# A nanobody against a Rho termination factor-like domain

The starting design is a 125-residue nanobody, and the modelling finds no convincing way to seat it on its target, the Rho termination factor-like N-terminal domain-containing protein of Pseudanabaena sp. PCC 7367. All structures and binding effects here are computed predictions, not bench measurements.

Target sequence: MAEIKHYREFLLNQEREVFLAGMRGQIPLEQAMHQLAETKSALASLRDRLVMLNIRQLKQLAVGSGIRYYSRLRKAELIEALAG

Starting nanobody: QVQLVESGGGSVQAGGSLRLSCVASGDTLSDYIMGWFRQAPGKEREGVAALYSGGAYIYYADSVKGRFTVSLDNAKNTVYLQMNSLKPEDTALYYCAAFNLTLWRGGSLEHKQYWGQGTQVTVSA

In silico complex, binder last:
Amino acid sequence: MAEIKHYREFLLNQEREVFLAGMRGQIPLEQAMHQLAETKSALASLRDRLVMLNIRQLKQLAVGSGIRYYSRLRKAELIEALAG
Amino acid sequence: QVQLVESGGGSVQAGGSLRLSCVASGDTLSDYIMGWFRQAPGKEREGVAALYSGGAYIYYADSVKGRFTVSLDNAKNTVYLQMNSLKPEDTALYYCAAFNLTLWRGGSLEHKQYWGQGTQVTVSA
Repeated sequence: MAEIKHYREFLLNQEREVFLAGMRGQIPLEQAMHQLAETKSALASLRDRLVMLNIRQLKQLAVGSGIRYYSRLRKAELIEALAG
Repeated sequence: QVQLVESGGGSVQAGGSLRLSCVASGDTLSDYIMGWFRQAPGKEREGVAALYSGGAYIYYADSVKGRFTVSLDNAKNTVYLQMNSLKPEDTALYYCAAFNLTLWRGGSLEHKQYWGQGTQVTVSA
């Protein structure tokens, strides 16, 4: 629950930091592109894991992630809110 | 294969404006980082501005913040660099670049980066 929110926040921060580091020349540009591709893959895998959860589990994650008005959302809408 | 063609370079007086265009062909740009780089004689190439269209991130070098604006027109598959309040130190060869973030297939990246030919910008005092 808190673990998925923390992991998603970590991946989003990594994406931003690697992008900026590559553009600033702090790491080789090719290295930055490899790391960004890996981060995008990890974010996509997070979505796949969310798809395997039932609506009750997804609503529990929505509470932990601070998503408002989640009780009326359908499964697909919850997944978009959590993965987005 | 992505091909990038820059245009819009030229000579301008200090304080003037130019708009660079980079037209992409061969692929759609939705999963690319699109950026502008420049290289002045005797200096290393530096990143000027970039956008990550899969996320809400835009980069500007400190030396151009507030003066340059990068944007993307998906319908025309074109990236723009609007350059205002130009200074002599902005004189350089400007390159458009596209960086492919294709998901792994068998653990390898394919078609990683593409560069345009460059367009010259000269700013006289």

Numbering runs sequentially along each chain, without an antibody scheme. Every replacement is in the nanobody, and each mutant is built on and compared with the reference, the best design so far.

## CDR2 and CDR3 along the target helices

The first mutant combines Tyr57Asp in CDR2 with Phe99Arg in CDR3; neither old residue has contacts we can assign. Predicted affinity worsens. There is still no reliable pose to explain why, and the start remains the reference.

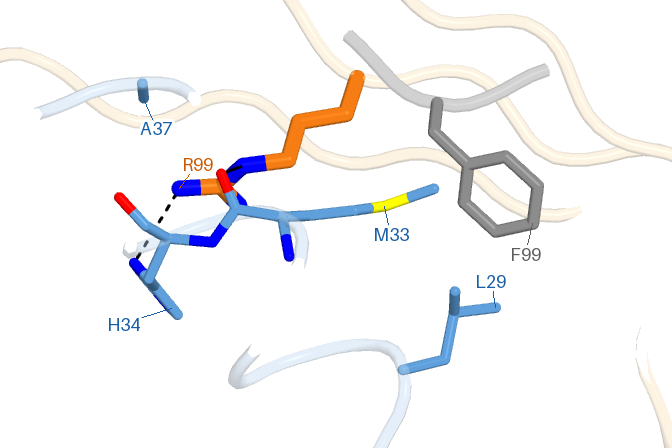
Phe99Arg near target Leu29, Met33, His34 and Ala37, with the old side chain gray, the new one orange and target residues blue. In every panel, a dashed line is a polar contact in that particular model; the text follows the consensus of the predictions, so the two can differ.

Next come Gly55Arg and Ile58Thr, both in CDR2 and likewise without known partners. The computed outcome is strongly positive for binding, and this becomes the reference. A defined pose appears, with Arg55 forming a salt bridge to target Glu15 and Thr58 grazing target Phe19 and Leu20. The charge pair plausibly anchors the loop, though the two replacements are not separated.

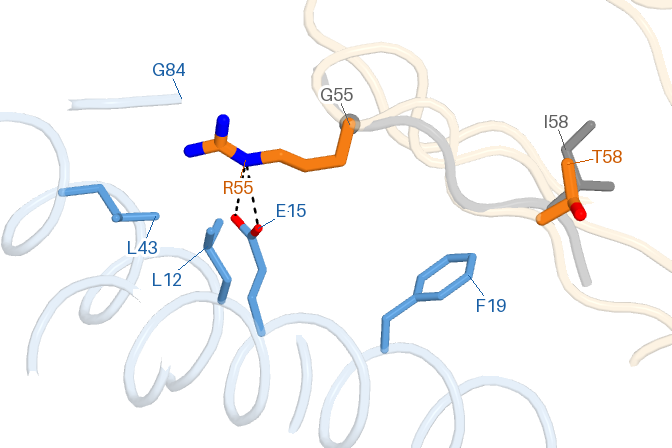
Gly55Arg and Ile58Thr with target Leu12, Glu15, Phe19, Leu43 and Gly84.

Arg55Met, Tyr57Val and Thr102Ile follow. Arg55 holds that bridge, and Tyr57 lies against target Glu15, Arg16 and Phe19, hydrogen-bonding to Glu15 and the Leu12 backbone; Thr102 has no steady partner. The calculation suggests far poorer binding. The pose becomes uncertain, perhaps because both polar attachments to target Glu15 go at once.

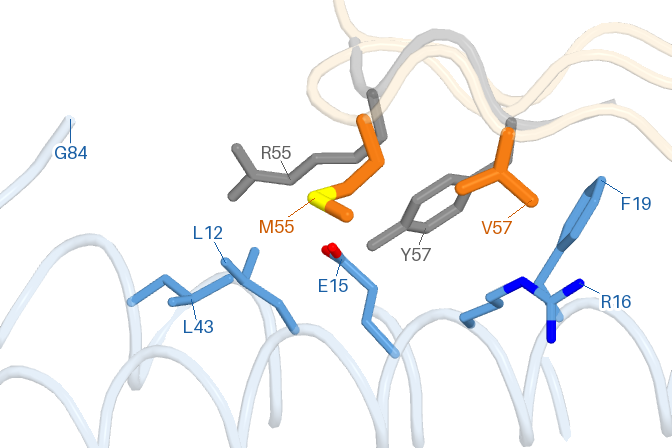
Tyr57Val and Arg55Met with target Leu12, Glu15, Arg16 and Phe19.

Tyr59Met and Phe99Tyr alter two aromatics: Tyr59 covers target Phe19, Leu20, Met23 and Arg24, while Phe99 rests on target Leu29 and Met33. The pair is predicted to weaken binding. The nanobody shifts, Met59 reaches toward target Leu29 and Leu36, and Tyr99 hydrogen-bonds to target Glu30. Framework Phe37 leaves target Met23 and Leu29, so the new bond may come at the expense of hydrophobic packing.

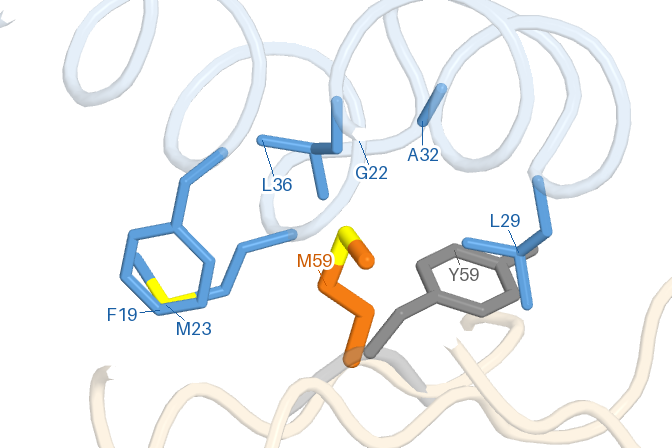
Tyr59Met with target Phe19, Gly22, Met23, Leu29 and Leu36, the old binder overlaid on the new pose.

Leu51Val shortens a CDR2 residue that just brushes target Phe19, and Leu101Asp puts a charge where CDR3 meets target Met33 and Leu36. Predicted affinity is about maintained, and the reference stands. Val51 still brushes Phe19; Asp101 keeps Met33 and gains a backbone hydrogen bond to target Lys40, which may offset the lost packing.

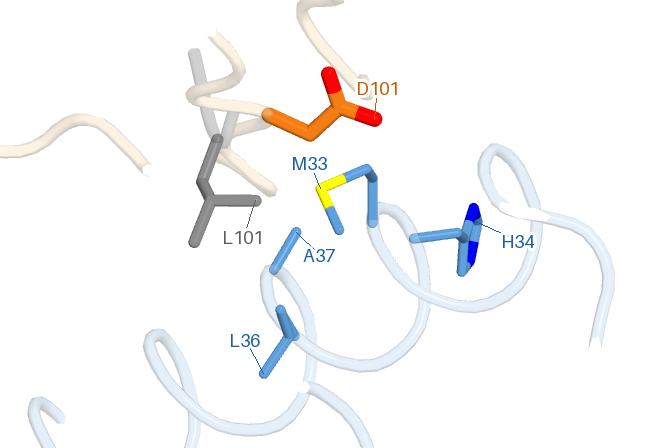
Leu101Asp with target Met33, His34, Leu36 and Ala37.

Arg55Asn and His111Lys replace the partner of target Glu15 and a CDR3 ring lying on target Glu30 and Met33. The computed effect on binding is strongly negative. No reliable pose survives. Asparagine is short and neutral, a likely poor substitute in the bridge, but Lys111 may share the blame.

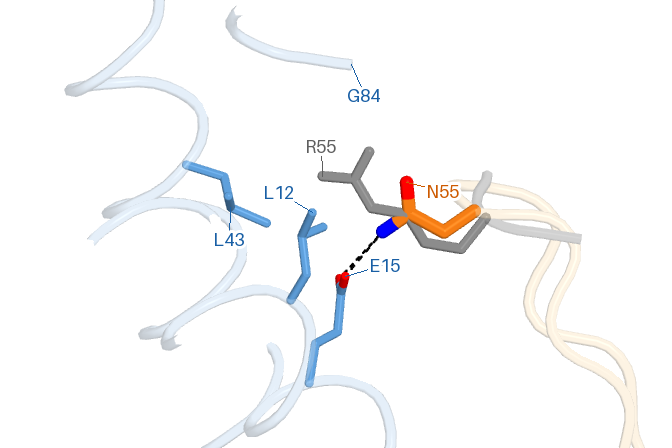
Arg55Asn with target Leu12, Glu15, Leu43 and Gly84.

## The Lys40 edge and the Phe19 patch

Ser108Arg and Leu109Gly change two CDR3 residues without steady target contacts. Modelling suggests better binding, and both are carried forward. Arg108 only skims target Glu38 and Ser41, and Gly109 target His34, Ala37 and Glu38. However, nanobody Leu101 and Leu103 now reach target Lys40, Leu101 with a backbone hydrogen bond. The benefit may be indirect, with glycine letting the loop settle differently.

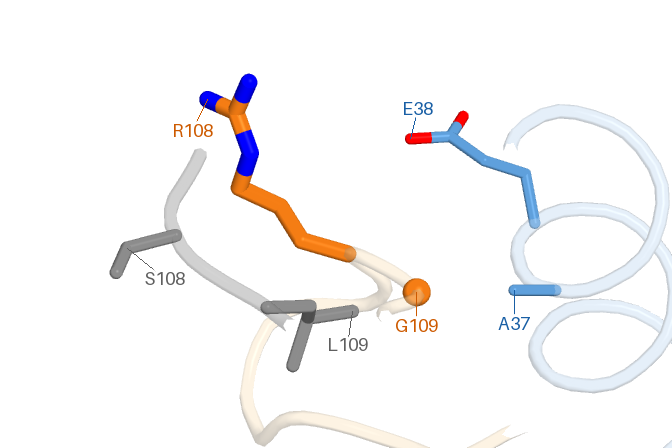
Leu109Gly and Ser108Arg with target Ala37 and Glu38, the old binder overlaid on the new pose.

The next mutant carries Met34Leu, Arg55Ser and Thr58Ile. Met34 in CDR1 has no steady partner, Thr58 grazes target Phe19 and Leu20, and Arg55 by now adds target Leu12 and the Gly84 backbone to its bridge. Binding is expected to weaken. A pose persists, but Leu34 and Ser55 hold nothing, Ile58 merely grazes Phe19, and CDR3 lets go of target Lys40. Losing the bridge is the likeliest cost.

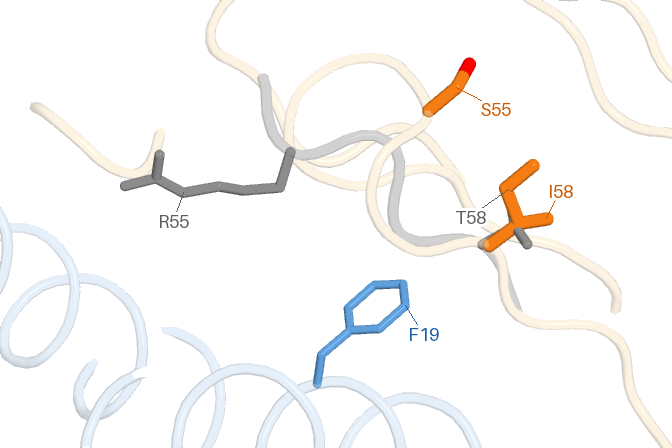
Arg55Ser and Thr58Ile with target Phe19, the old binder overlaid on the new pose.

Ile33Val trims a CDR1 side chain sitting on target Phe19 and Met33, while Arg108Tyr replaces the light contact with target Glu38 and Ser41. Predicted affinity drops. Val33 keeps both partners, Tyr108 finds none, and Leu101 and Leu103 lose target Lys40. Either a looser fit at position 33 or a rearranged CDR3 could be responsible.

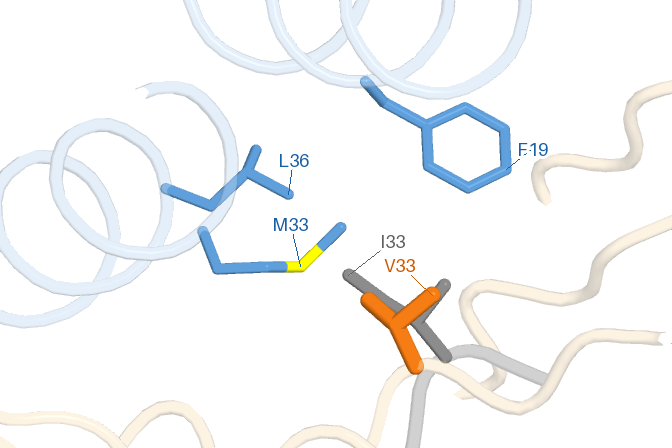
Ile33Val with target Phe19, Met33 and Leu36.

Tyr52Leu and Leu101Ile come next. Tyr52 in CDR2 touches target Phe19 and hydrogen-bonds to Glu15; Leu101 contacts target Leu36, Ala37 and Lys40. The computed outcome is essentially flat, so neither is kept. Leu52 retains the packing without the hydrogen bond, and Ile101 settles on target Met33 and Leu36. Nanobody Asp31 picks up a salt bridge to target Lys40, possibly compensating.

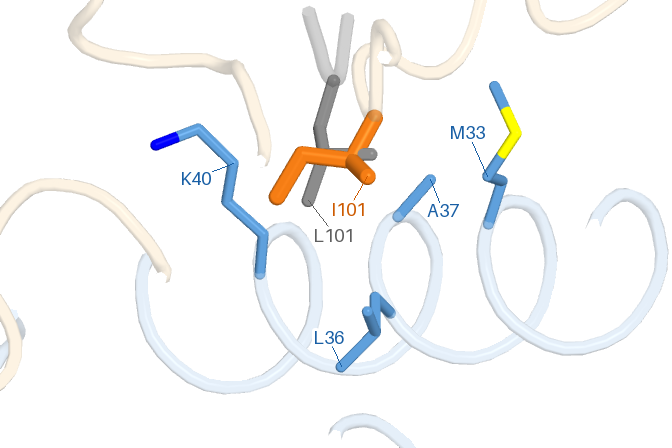
Leu101Ile with target Met33, Leu36, Ala37 and Lys40.

Tyr57Leu removes the ring that hydrogen-bonds to target Leu12 and Glu15, and Gly107Arg alters a CDR3 residue whose backbone bonds to target Ser41. The calculation suggests roughly unchanged binding, leaving the reference in place. Leu57 still lies on target Arg16 and Phe19, while Arg107 has no steady contact. These hydrogen bonds seem dispensable, at least with Arg55 present.

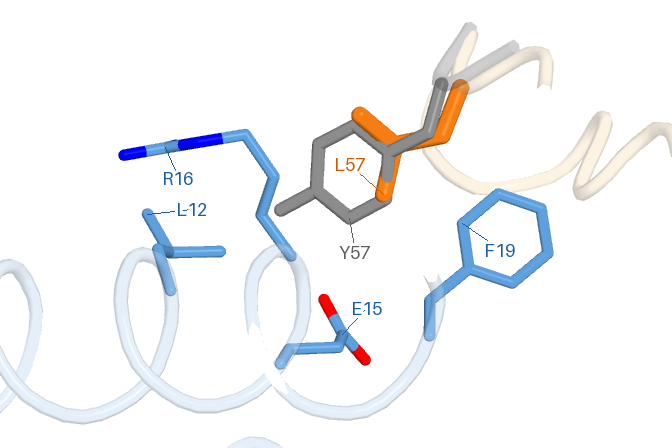
Tyr57Leu with target Leu12, Glu15, Arg16 and Phe19.

Tyr52Phe, Arg55Lys and Phe99Tyr are conservative replacements at two partners of target Glu15 and at the ring on target Leu29 and Met33. Together they are predicted to weaken binding. Phe52 loses the hydrogen bond but adds target Leu36, and Lys55 preserves the bridge. Tyr99 and framework Phe37 both lose target Leu29. As in the earlier Tyr99 mutant, the added hydroxyl may disturb this hydrophobic corner.

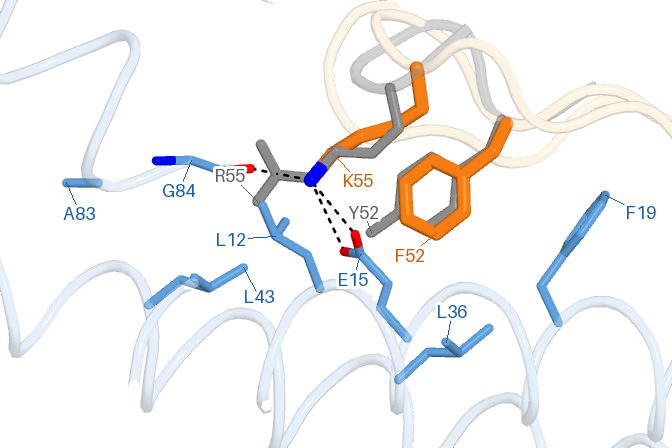
Arg55Lys and Tyr52Phe with target Leu12, Glu15, Phe19, Leu36 and Gly84.

Arg55Asn returns alongside Tyr59Ile, changing both the bridge to target Glu15 and the ring spanning target Phe19, Leu20, Met23 and Arg24. Predicted affinity falls sharply. The model can no longer place the nanobody with confidence, presumably because two attachments of CDR2 are compromised together.

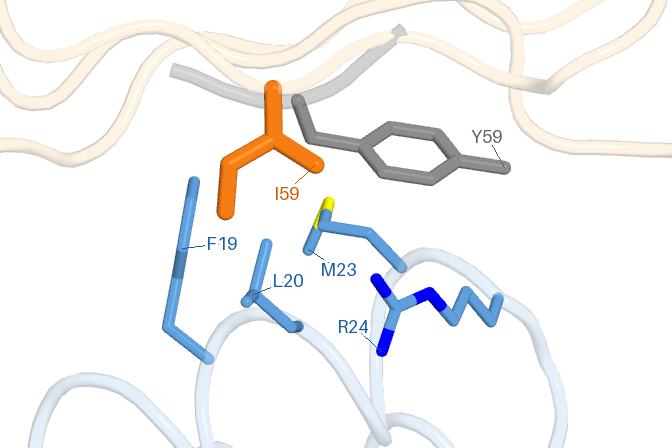
Tyr59Ile with target Phe19, Leu20, Met23 and Arg24, the mutant overlaid on the earlier design's pose.

## Around target Glu30 and Met33

Tyr52Phe now accompanies Arg105Lys and His111Tyr. Tyr52 hydrogen-bonds to target Glu15, Arg105 has no steady partner, and His111 lies on target Glu30 and Met33, hydrogen-bonding to the glutamate. The computed outcome is positive for binding, and all three enter the reference. Phe52 adds target Leu36, Tyr111 adds target His34, and Lys105 stays free. Both hydrogen bonds disappear, as does Leu101's hold on target Lys40, so broader aromatic packing is a plausible source of the gain.

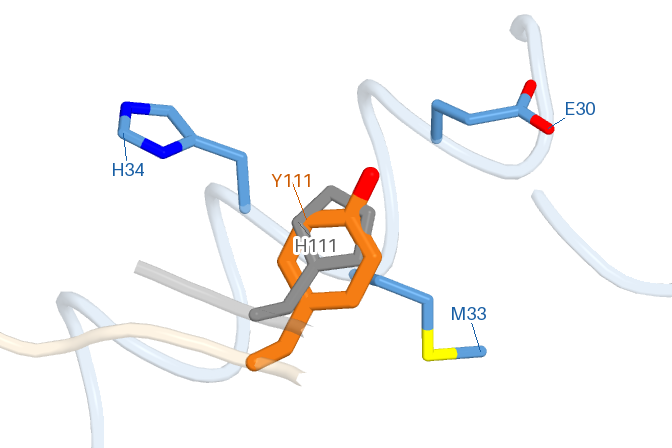
His111Tyr with target Glu30, Met33 and His34.

Asn100Leu and Gln113Ser affect one CDR3 residue without steady contacts and another that brushes target Glu30. Modelling suggests little change in binding, and the reference stays. Neither new side chain engages the target, and Tyr111 slips off target Glu30, apparently at little cost.

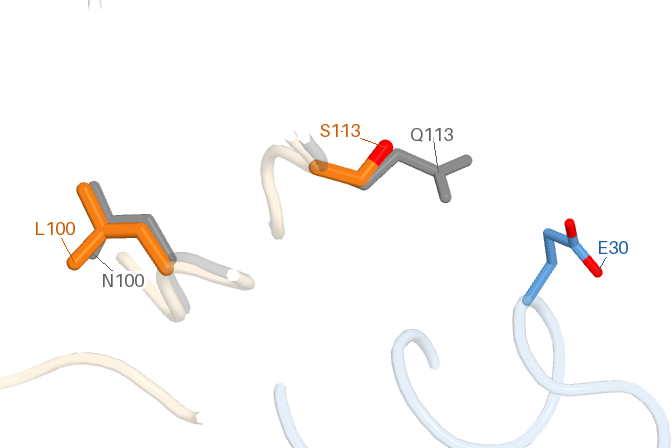
Gln113Ser and Asn100Leu with target Glu30.

Phe99Ser and Leu101Val shrink the side chains resting on target Leu29 and Met33, and on target Leu36 and Ala37, respectively. They are predicted to weaken binding greatly. Ser99 keeps only Met33, Val101 moves onto target Met33, His34 and Ala37, and framework Phe37 loses target Met23 and Leu29. Since position 101 has tolerated other residues, the missing ring at 99 is the stronger suspect.

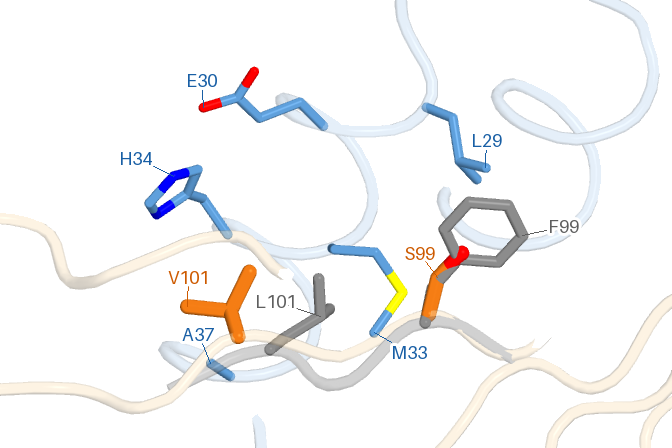
Leu101Val and Phe99Ser with target Leu29, Glu30, Met33, His34 and Ala37, the old binder overlaid on the new pose.

Tyr59Trp enlarges the ring on target Phe19, Leu20, Met23 and Arg24, while Gln113Arg changes the light contact with target Glu30. Predicted affinity is much worse. Trp59 keeps the same partners and Arg113 has none, but framework Phe37 loses target Met23 and Trp115 loses target Leu29. The bulkier ring may lever the framework away, though the contacts hardly explain so large a drop.

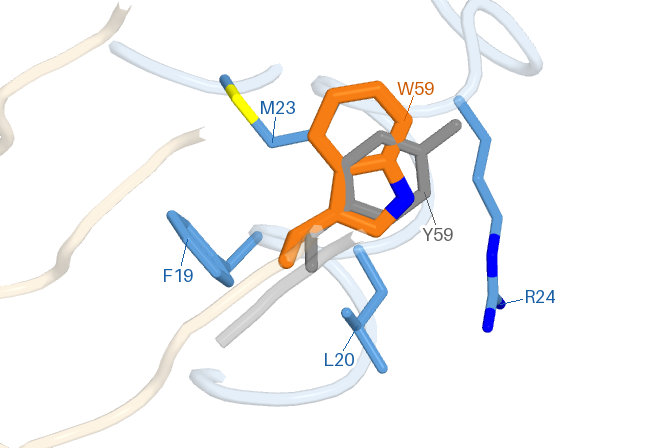
Tyr59Trp with target Phe19, Leu20, Met23 and Arg24.

## What the target wants

The best design overall carries Tyr52Phe, Gly55Arg, Ile58Thr, Arg105Lys, Ser108Arg, Leu109Gly and His111Tyr. It is predicted to bind far better than the start, with moderate confidence in its interface.

Final nanobody: QVQLVESGGGSVQAGGSLRLSCVASGDTLSDYIMGWFRQAPGKEREGVAALFSGRAYTYYADSVKGRFTVSLDNAKNTVYLQMNSLKPEDTALYYCAAFNLTLWKGGRGEYKQYWGQGTQVTVSA

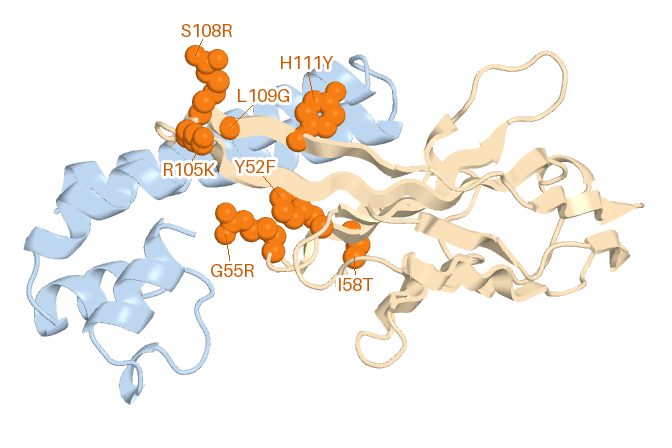
The final complex, target pale blue and nanobody pale orange, with side chains that differ from the start as orange spheres.

The predictions favor a long, positive side chain at nanobody position 55, facing target Glu15; arginine has the best support. Beside it, they favor hydrophobic cover for the helical surface of target Phe19, Met23, Leu29, Met33 and Leu36. Nanobody Ile33, Ala50, Phe52, Tyr59 and Phe99 supply it, with framework Phe37 and Trp115. Tyr111 extends the cover to target His34, and the Arg108 and Gly109 pair is worth keeping at the edge.

Nanobody positions 52 and 57 appear to accept leucine, and 101 isoleucine or even aspartate. Extra hydrogen bonds, or contacts with target Lys40, do not reliably improve predicted binding. The things to avoid are a neutral residue at 55 and departures from Tyr59 or Phe99, whether larger, smaller or more polar. Every such mutant built on the Arg55 designs has weaker predicted binding, although each carries other replacements too.